Q: What is the target, and where does the binder sit?

A: It is an animal adenylosuccinate synthetase, possibly just one domain. The 67-residue minibinder pairs a strand with a target strand and rests two helices against nearby loops. All structures and outcomes here are computed predictions, untested by experiment.

Q: The target sequence is: MLQASFYKGEDMKIGVTTNRKRRCGWLDLTLLKFTAMVNGYTSICLTKLDILDTLPKIQIGVGYRLNGKEIDYFPSTTSDLVKVEVIYETLDGWQSTTEGVRSLEKLPPNAKKYIQLIEEHLGVPVKWIGVGAGRESVITL

The starting binder is: QEELREENHKIQIEEVIEEIEEELEDTIEALEEGDEEGAEYALENAFTTIVTLIILLKNPRVKPIRL

The predicted pose of the binder on its target:
Amino acid sequence: MLQASFYKGEDMKIGVTTNRKRRCGWLDLTLLKFTAMVNGYTSICLTKLDILDTLPKIQIGVGYRLNGKEIDYFPSTTSDLVKVEVIYETLDGWQSTTEGVRSLEKLPPNAKKYIQLIEEHLGVPVKWIGVGAGRESVITL
Amino acid sequence: QEELREENHKIQIEEVIEEIEEELEDTIEALEEGDEEGAEYALENAFTTIVTLIILLKNPRVKPIRL
């Protein structure tokens, strides 16, 4: 399952030209870890990182709460899955542009932390990072 | 299971292609409204999505995440 980015003001901007709504929500690492395990993914292509550039705080799902208890795995039944509440970790945003950044080393420190958390949680590297529009805006590692 | 991975890979490719189609439709709509900046934005998004598709075609074990 694909994750959708969440950016309150950006959600409204993204829909302006077509009235098309994008899926809103923070990245869910528990779901993503499960799908990576099931499908055997070995790396990540992370695009549209720049949509987060202006946010002071960024949330990321790191686990679920099920029946009042915290779990860090993906439930095995549909009845449990519909009951979960996502547990979020809150990260500081970088509040600076990533436009024109062409290497991992030049990304804002807090953007690097965001990527590091994804890699640590999933156990696979992020090998492509898209920052902005245009084909040359993809950092290749 | 290899057959399941191949089917999921095809589904990912089809989803990325659908995103490209949507971005091109956005480009056309913006041009019809005289919104050149909106058209350029939508078209540049399409280019980024095309790069993702090329990456997926070359790397069947990559998970695309679009924020």
């Amino acid at each position: 399952m694909l994750q959708a980015s969440f950016y309150k003001g950006e959600d409204m901007k993204i829909g302006v030209t077509t009235n098309r709504k994008r899926r809103c929500g923070w990245l869910d690492l528990t779901l993503l870890k499960f799908t990576a395990m099931v499908n055997g993914y070995t790396s990540i292509c992370l695009t549209k990182l720049d949509i987060l550039d202006t946010l002071p705080k960024i949330q990321i799902g790191v686990g679920y709460r099920l029946n009042g208890k915290e779990i860090d795995y993906f439930p095995s039944t549909t009845s449990d899955l519909v009951k979960v509440e996502v547990i979020y970790e809150t990260l500081d945003g970088w509040q600076s542009t990533t436009e024109g950044v062409r290497s991992l080393e030049k990304l804002p420190p807090n953007a690097k932390k965001y990527i590091q958390l994804i890699e640590e949680h999933l156990g696979v590297p992020v090998k492509w990072i898209g920052v902005g529009a245009g084909r040359e805006s993809v950092i290749t590692l | 299971q290899e057959e399941l991975r191949e089917e999921n890979h095809k589904i990912q490719i089809e989803e990325v292609i659908e995103e490209i189609e949507e971005e091109l439709e956005d480009t056309i709509e913006a041009l019809e409204e005289g919104d050149e900046e909106g058209a350029e934005y939508a078209l540049e998004n399409a280019f980024t999505t095309i790069v993702t598709l090329i990456i997926l075609l070359k790397n069947p074990r990559v998970k695309p995440i679009r924020l």

Binder L67 touches target L46, K48, L49 and L52, and its backbone bonds to T47. How does L67F change affinity?

A: It probably lowers predicted affinity, so the start remains the working design. The ring reaches target M12 and Y114 but loses L49 and the backbone bond, suggesting an awkward fit.

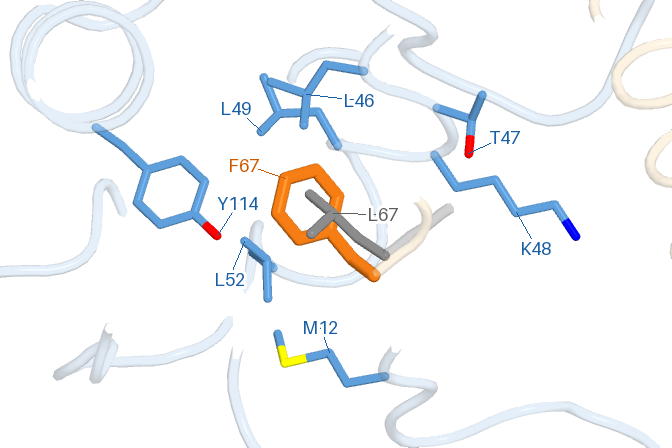
Binder L67F near target L46, L52 and Y114, with the old side chain gray, the new orange and target residues blue. Throughout, dashed lines are the polar contacts of just the one model drawn; some don't hold up in repeat predictions, and the text doesn't count them.

Q: Binder N8 hydrogen-bonds to target N39, and binder I55 rests on target W128. Tell me whether N8H with I55Y affects binding.

A: It seems to: predicted binding weakens greatly, with no reliable placement of the binder. Tyrosine may crowd W128, but either replacement could be responsible.

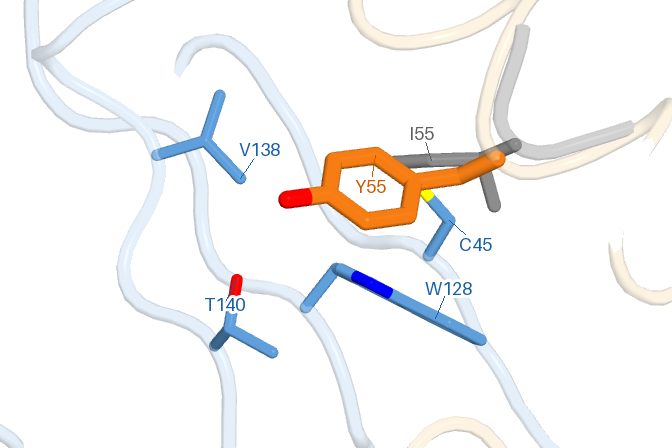
Binder I55Y overlaid on the earlier pose, near target C45 and W128.

Q: Binder V51 touches target R135, and binder V62 touches target C45 and W128. Is the V51M, V62Y mutant stronger than the working design?

A: No, it is predicted to be far weaker, and its position is uncertain. Both side chains grow, and either might push the partners apart.

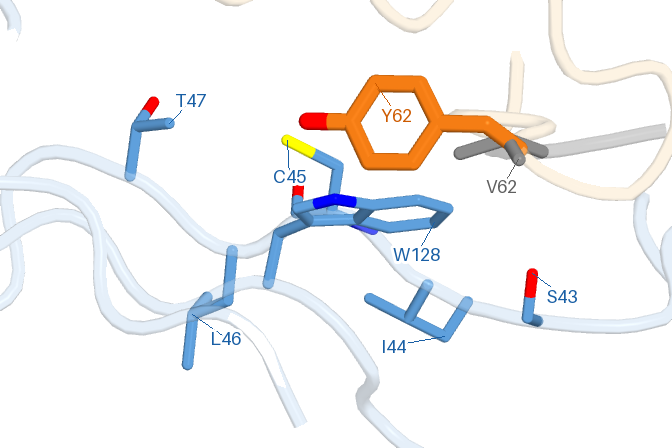
Binder V62Y overlaid on the earlier pose, near target C45 and W128.

Q: Binder I54, in the second helix, has no consistent target contact. Is I54E predicted to strengthen or weaken binding?

A: It is predicted to strengthen it, and I54E enters the working design. Glutamate finds no lasting partner either, so contacts don't explain the gain.

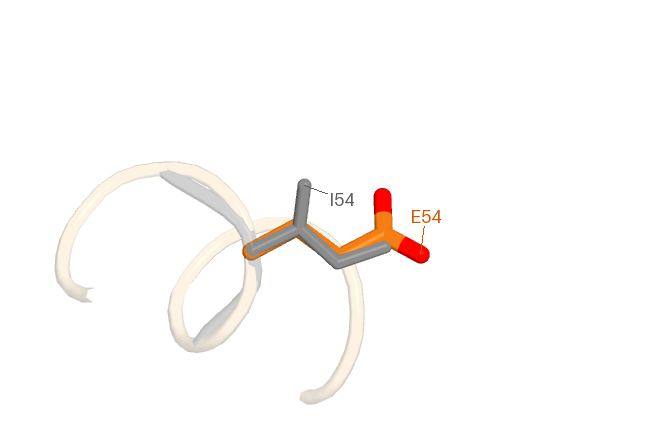
Binder I54E, with no target residue close enough to show.

Q: In that helix, E44 touches target A133 and shares a backbone hydrogen bond with G134. Does E44G help or hurt?

A: It helps predicted binding and is kept. The backbone bond survives, and binder T48 gains a hydrogen bond to target S137. Glycine usually destabilizes helices, but losing the side chain may let this one settle against the loop.

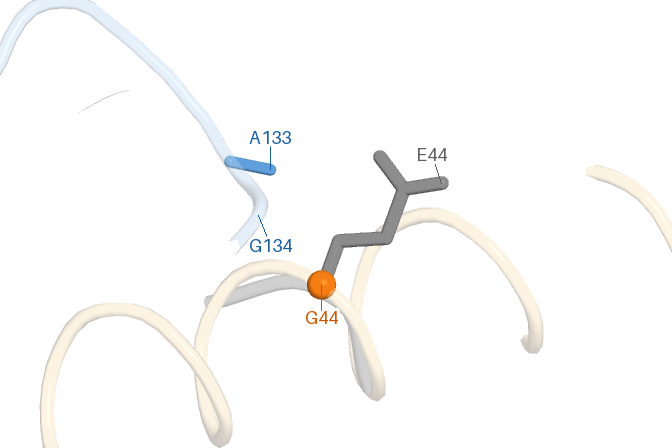
Binder E44G beside target A133 and G134.

Q: Binder G44 now has only that backbone bond. How does G44S change affinity?

A: It probably lowers modelled affinity, so glycine stays. The binder shifts, the bond disappears, and serine only grazes target A133. Even a small side chain seems to disturb this close approach.

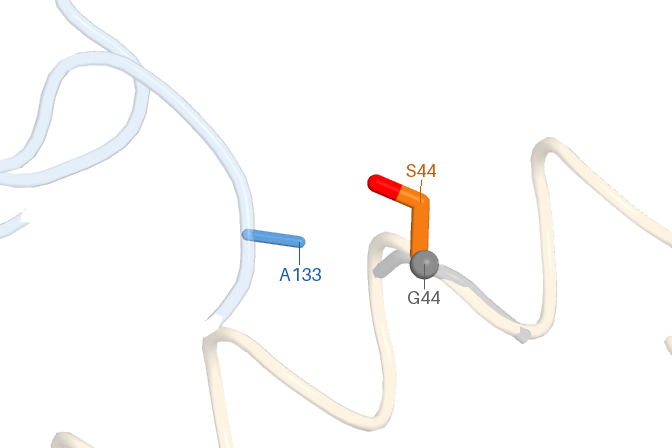
Binder G44S near target A133, with the old binder overlaid on the new pose.

Q: On the binder's strand, V62 touches target C45 and W128, while K63 lies against target L32, Y41 and I44. Tell me whether V62A with K63M affects binding.

A: It seems to: predicted binding improves, and both are kept. Alanine still meets W128. Methionine retains lysine's contacts, including backbone bonds to target S43 and C45, and adds T35 and A36. The binder shifts, and its E19 and E23 form salt bridges with target K48. An uncharged side chain plausibly suits the largely nonpolar patch, though neither replacement is tested alone.

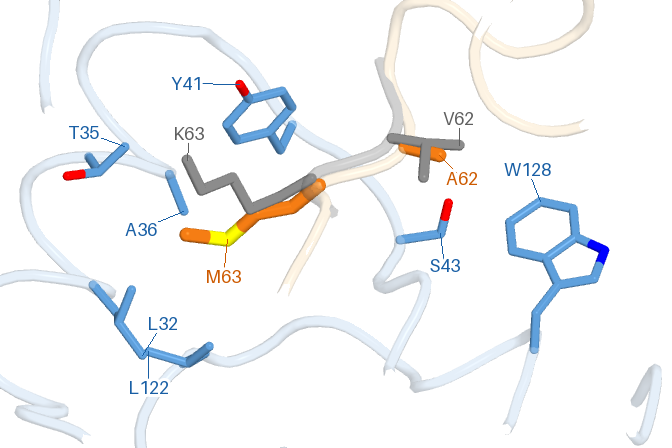
Binder V62A and K63M with target L32, T35, A36, Y41 and W128.

Q: Binder E23 now pairs with target K48. Is the E23H mutant stronger than the working design?

A: No, it is predicted to be equivalent, and glutamate stays. Histidine only brushes K48; perhaps binder E19 supplies enough opposite charge.

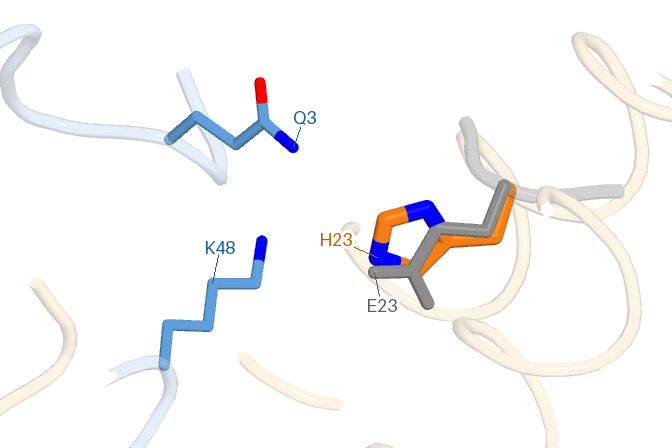
Binder E23H near target Q3 and K48.

Q: Binder E7 has no regular partner, while L67 now touches target L27 besides its original neighbors. Is E7L with L67F predicted to strengthen or weaken binding?

A: It is predicted to weaken it. Phenylalanine keeps the backbone bond to target T47 and adds R22, I51 and Y114 as partners, so lost contacts are no explanation. Its earlier result alone makes the ring the likelier cause.

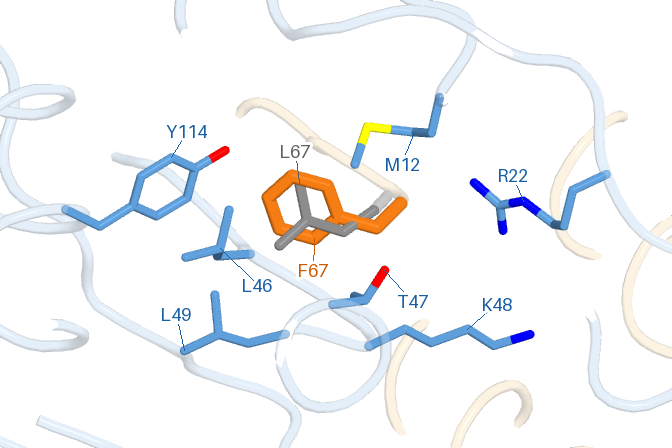
Binder L67F with target R22, T47 and Y114.

Q: Binder I65 nestles against target L27, I44 and L46, pairing its backbone with C45 and T47. Does I65D help or hurt?

A: It hurts predicted binding badly, leaving no trustworthy pose. Burying a charge among nonpolar side chains is probably costly, and aspartate also forms strands poorly.

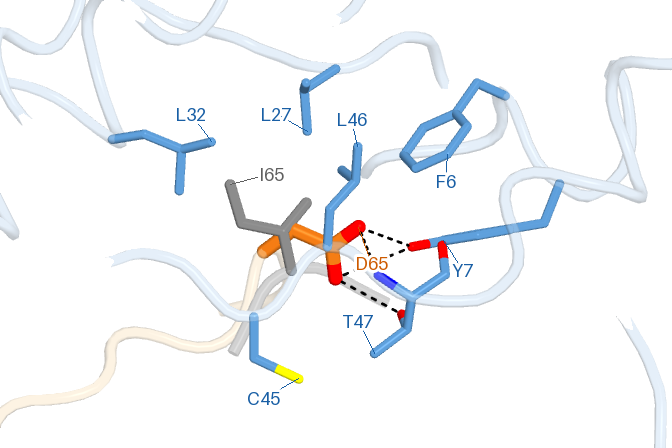
Binder I65D with target L27, L32 and L46.

Q: Binder E7 and D26, in the first helix, currently lack stable target contacts. How does E7Q with D26L change affinity?

A: It probably leaves predicted affinity unchanged, and neither is kept. Leucine merely skims target R22 and glutamine engages nothing, suggesting both positions are peripheral.

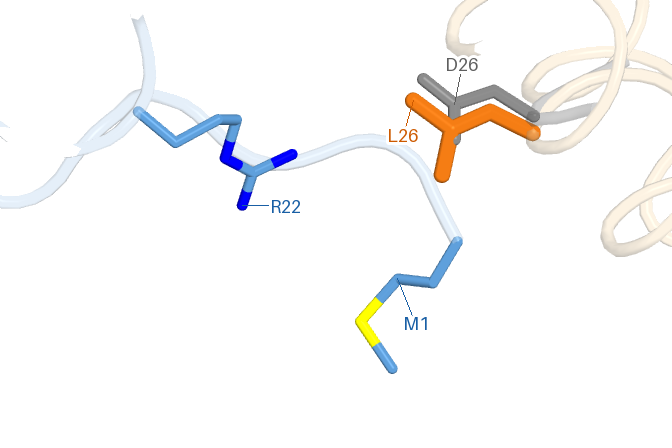
Binder D26L near target M1 and R22.

Q: Binder P64 leans on target Y41, and binder E7 remains unengaged. Tell me whether E7D with P64N affects binding.

A: It doesn't appear to in the predictions, so the working design stands. Aspartate finds no partner, and asparagine lightly touches target C45 and T47. Binder Q12 takes over from N8 in bonding to target Y41, possibly compensating.

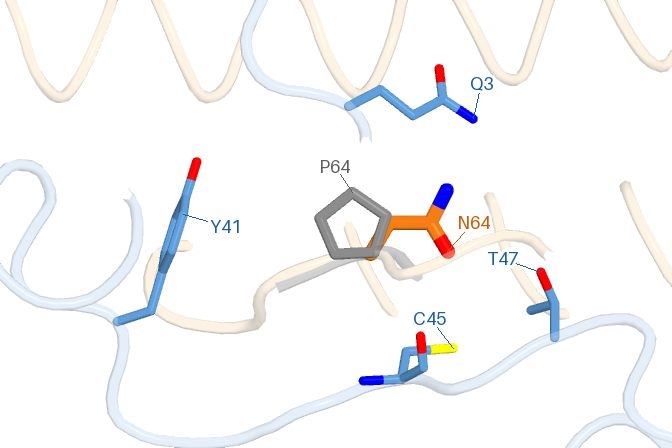
Binder P64N with target Y41, C45 and T47.

Q: Binder R5 rests on target N39, and binder R66 grazes target T47. Is the R5L, R66M mutant stronger than the working design?

A: No, it is predicted to be far weaker. Leucine still meets N39, and methionine brushes target F6 and T47. Binder N8 and P64 lose target Y41, and binder M63 loses target I44. Similar losses were tolerated in the previous mutant, so contacts don't explain so large a drop.

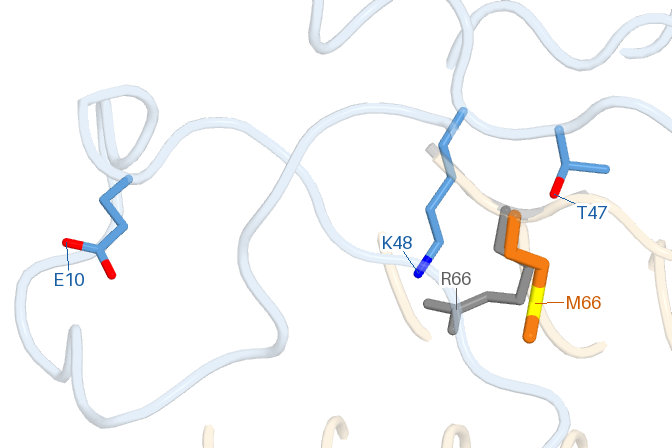
Binder R66M near target E10, T47 and K48.

Q: The binder's own Y41 touches target A133, and its G44 bonds to target G134. Is Y41I with G44V predicted to strengthen or weaken binding?

A: It is predicted to weaken it greatly. The binder shifts, isoleucine loses contact, and valine only grazes A133, without the backbone bond. Crowding by valine would fit the serine result, though losing tyrosine may contribute.

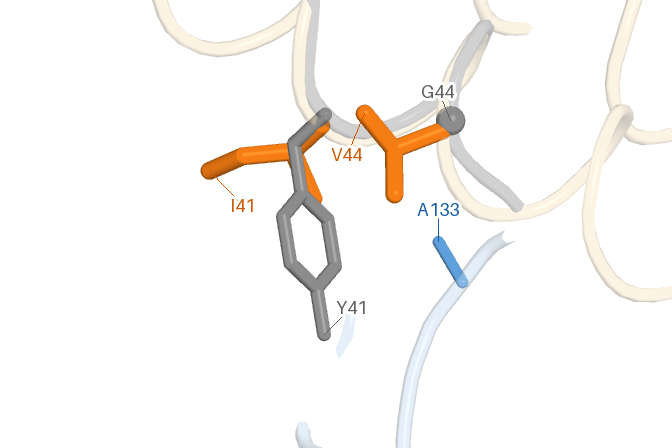
Binder Y41I and G44V near target A133, with the old binder overlaid on the new pose.

Q: Binder N45 skims target A133 and G134, while binder T48 hydrogen-bonds to the backbone of target G132 and G134. Does N45L with T48N help or hurt?

A: It helps predicted binding, and both join the working design. Both new side chains press against A133. Asparagine keeps threonine's bonds and also reaches the backbone of target S137, while binder Y41 bonds to target E99. An amide, able to donate and accept hydrogen bonds, may suit this loop, but the replacements' effects can't be separated.

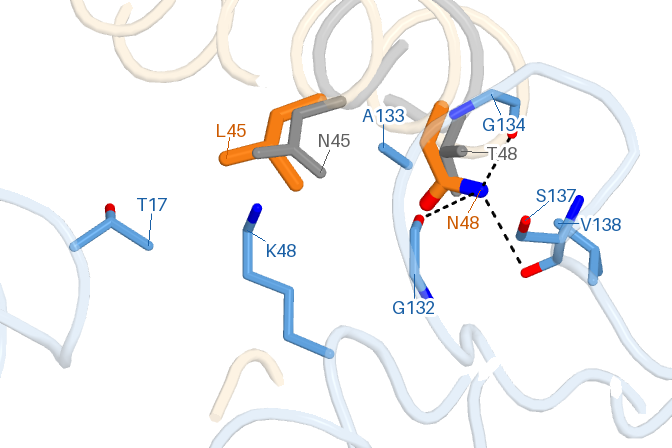
Binder N45L and T48N with target G132, A133, G134 and S137.

Q: Binder Q1 has no settled contact, and L67 still touches target L27, L46, K48, L49 and L52. How does Q1W with L67A change affinity?

A: It probably leaves computed affinity unchanged, and neither is kept. Tryptophan brushes target V38. Alanine retains L46, L49 and the backbone bond to target T47, and its backbone also bonds to Y114. Leucine's bulk may be dispensable, unless the new contacts offset its loss.

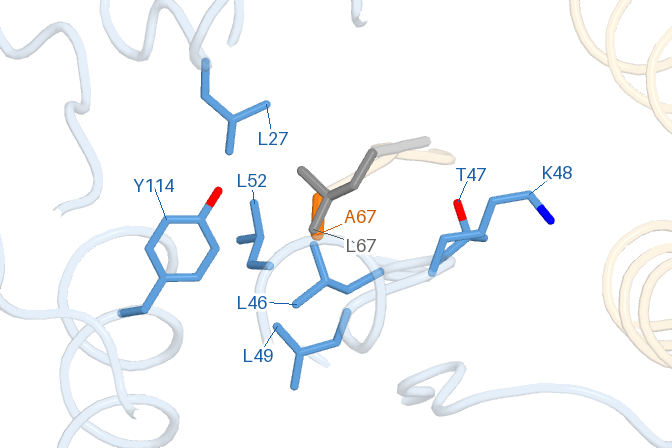
Binder L67A with target L46, T47, L49 and Y114.

Q: Binder E29 forms a salt bridge with target R20. Is the E29N mutant stronger than the working design?

A: No, it is modelled as equivalent, so glutamate stays. Binder positions 29 and 26 both lose R20, but binder E22 picks it up, suggesting these acids can substitute for one another.

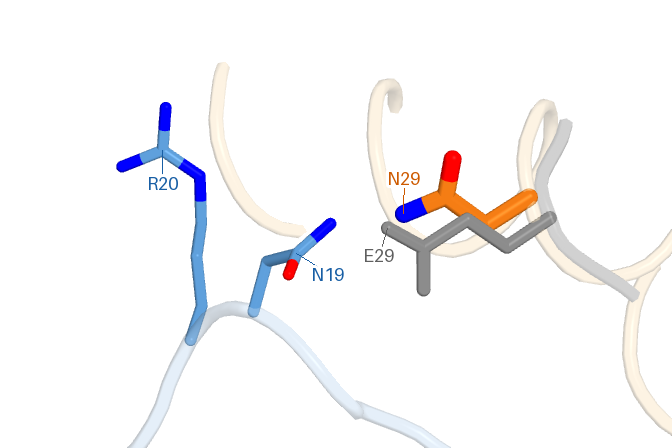
Binder E29N near target N19 and R20.

Q: Which design is best overall?

A: The one carrying E44G, N45L, T48N, I54E, V62A and K63M. It is predicted to bind far better than the start, with a confidently modelled interface.

Its sequence is: QEELREENHKIQIEEVIEEIEEELEDTIEALEEGDEEGAEYALGLAFNTIVTLEILLKNPRAMPIRL

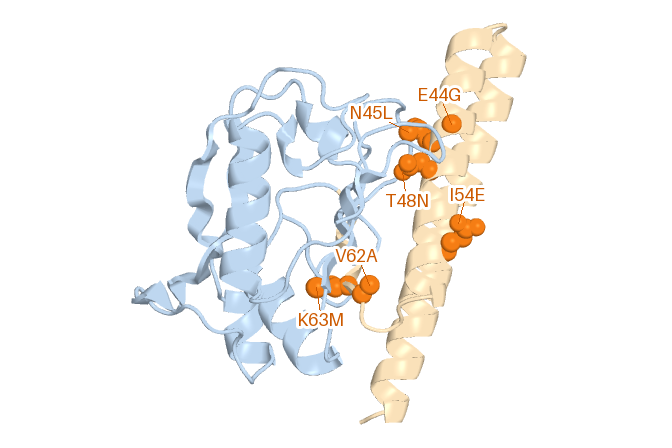
The final complex, with the target pale blue, the binder pale orange and side chains that differ from the start as orange spheres.

Q: What does this target want from a binder?

A: The predictions favor a strand paired with target S43, C45 and T47, presenting nonpolar binder residues M63 and I65 beside a small residue at 62. At binder 67 they favor leucine over phenylalanine, with alanine apparently tolerated.

Against the target loop from G132 to S137, they favor glycine at binder 44, and leucine at 45 together with a hydrogen-bonding asparagine at 48. Glutamate is preferred over isoleucine at binder 54, for unclear reasons. Acids on the first helix complement target R20 and K48, though those tested seem individually expendable.

The predictions disfavor aspartate at binder 65 and adding a side chain at 44. On less direct evidence from paired replacements, they also argue against tyrosine at binder 55 or 62, beside target W128, and against exchanging both binder R5 and R66 for nonpolar residues.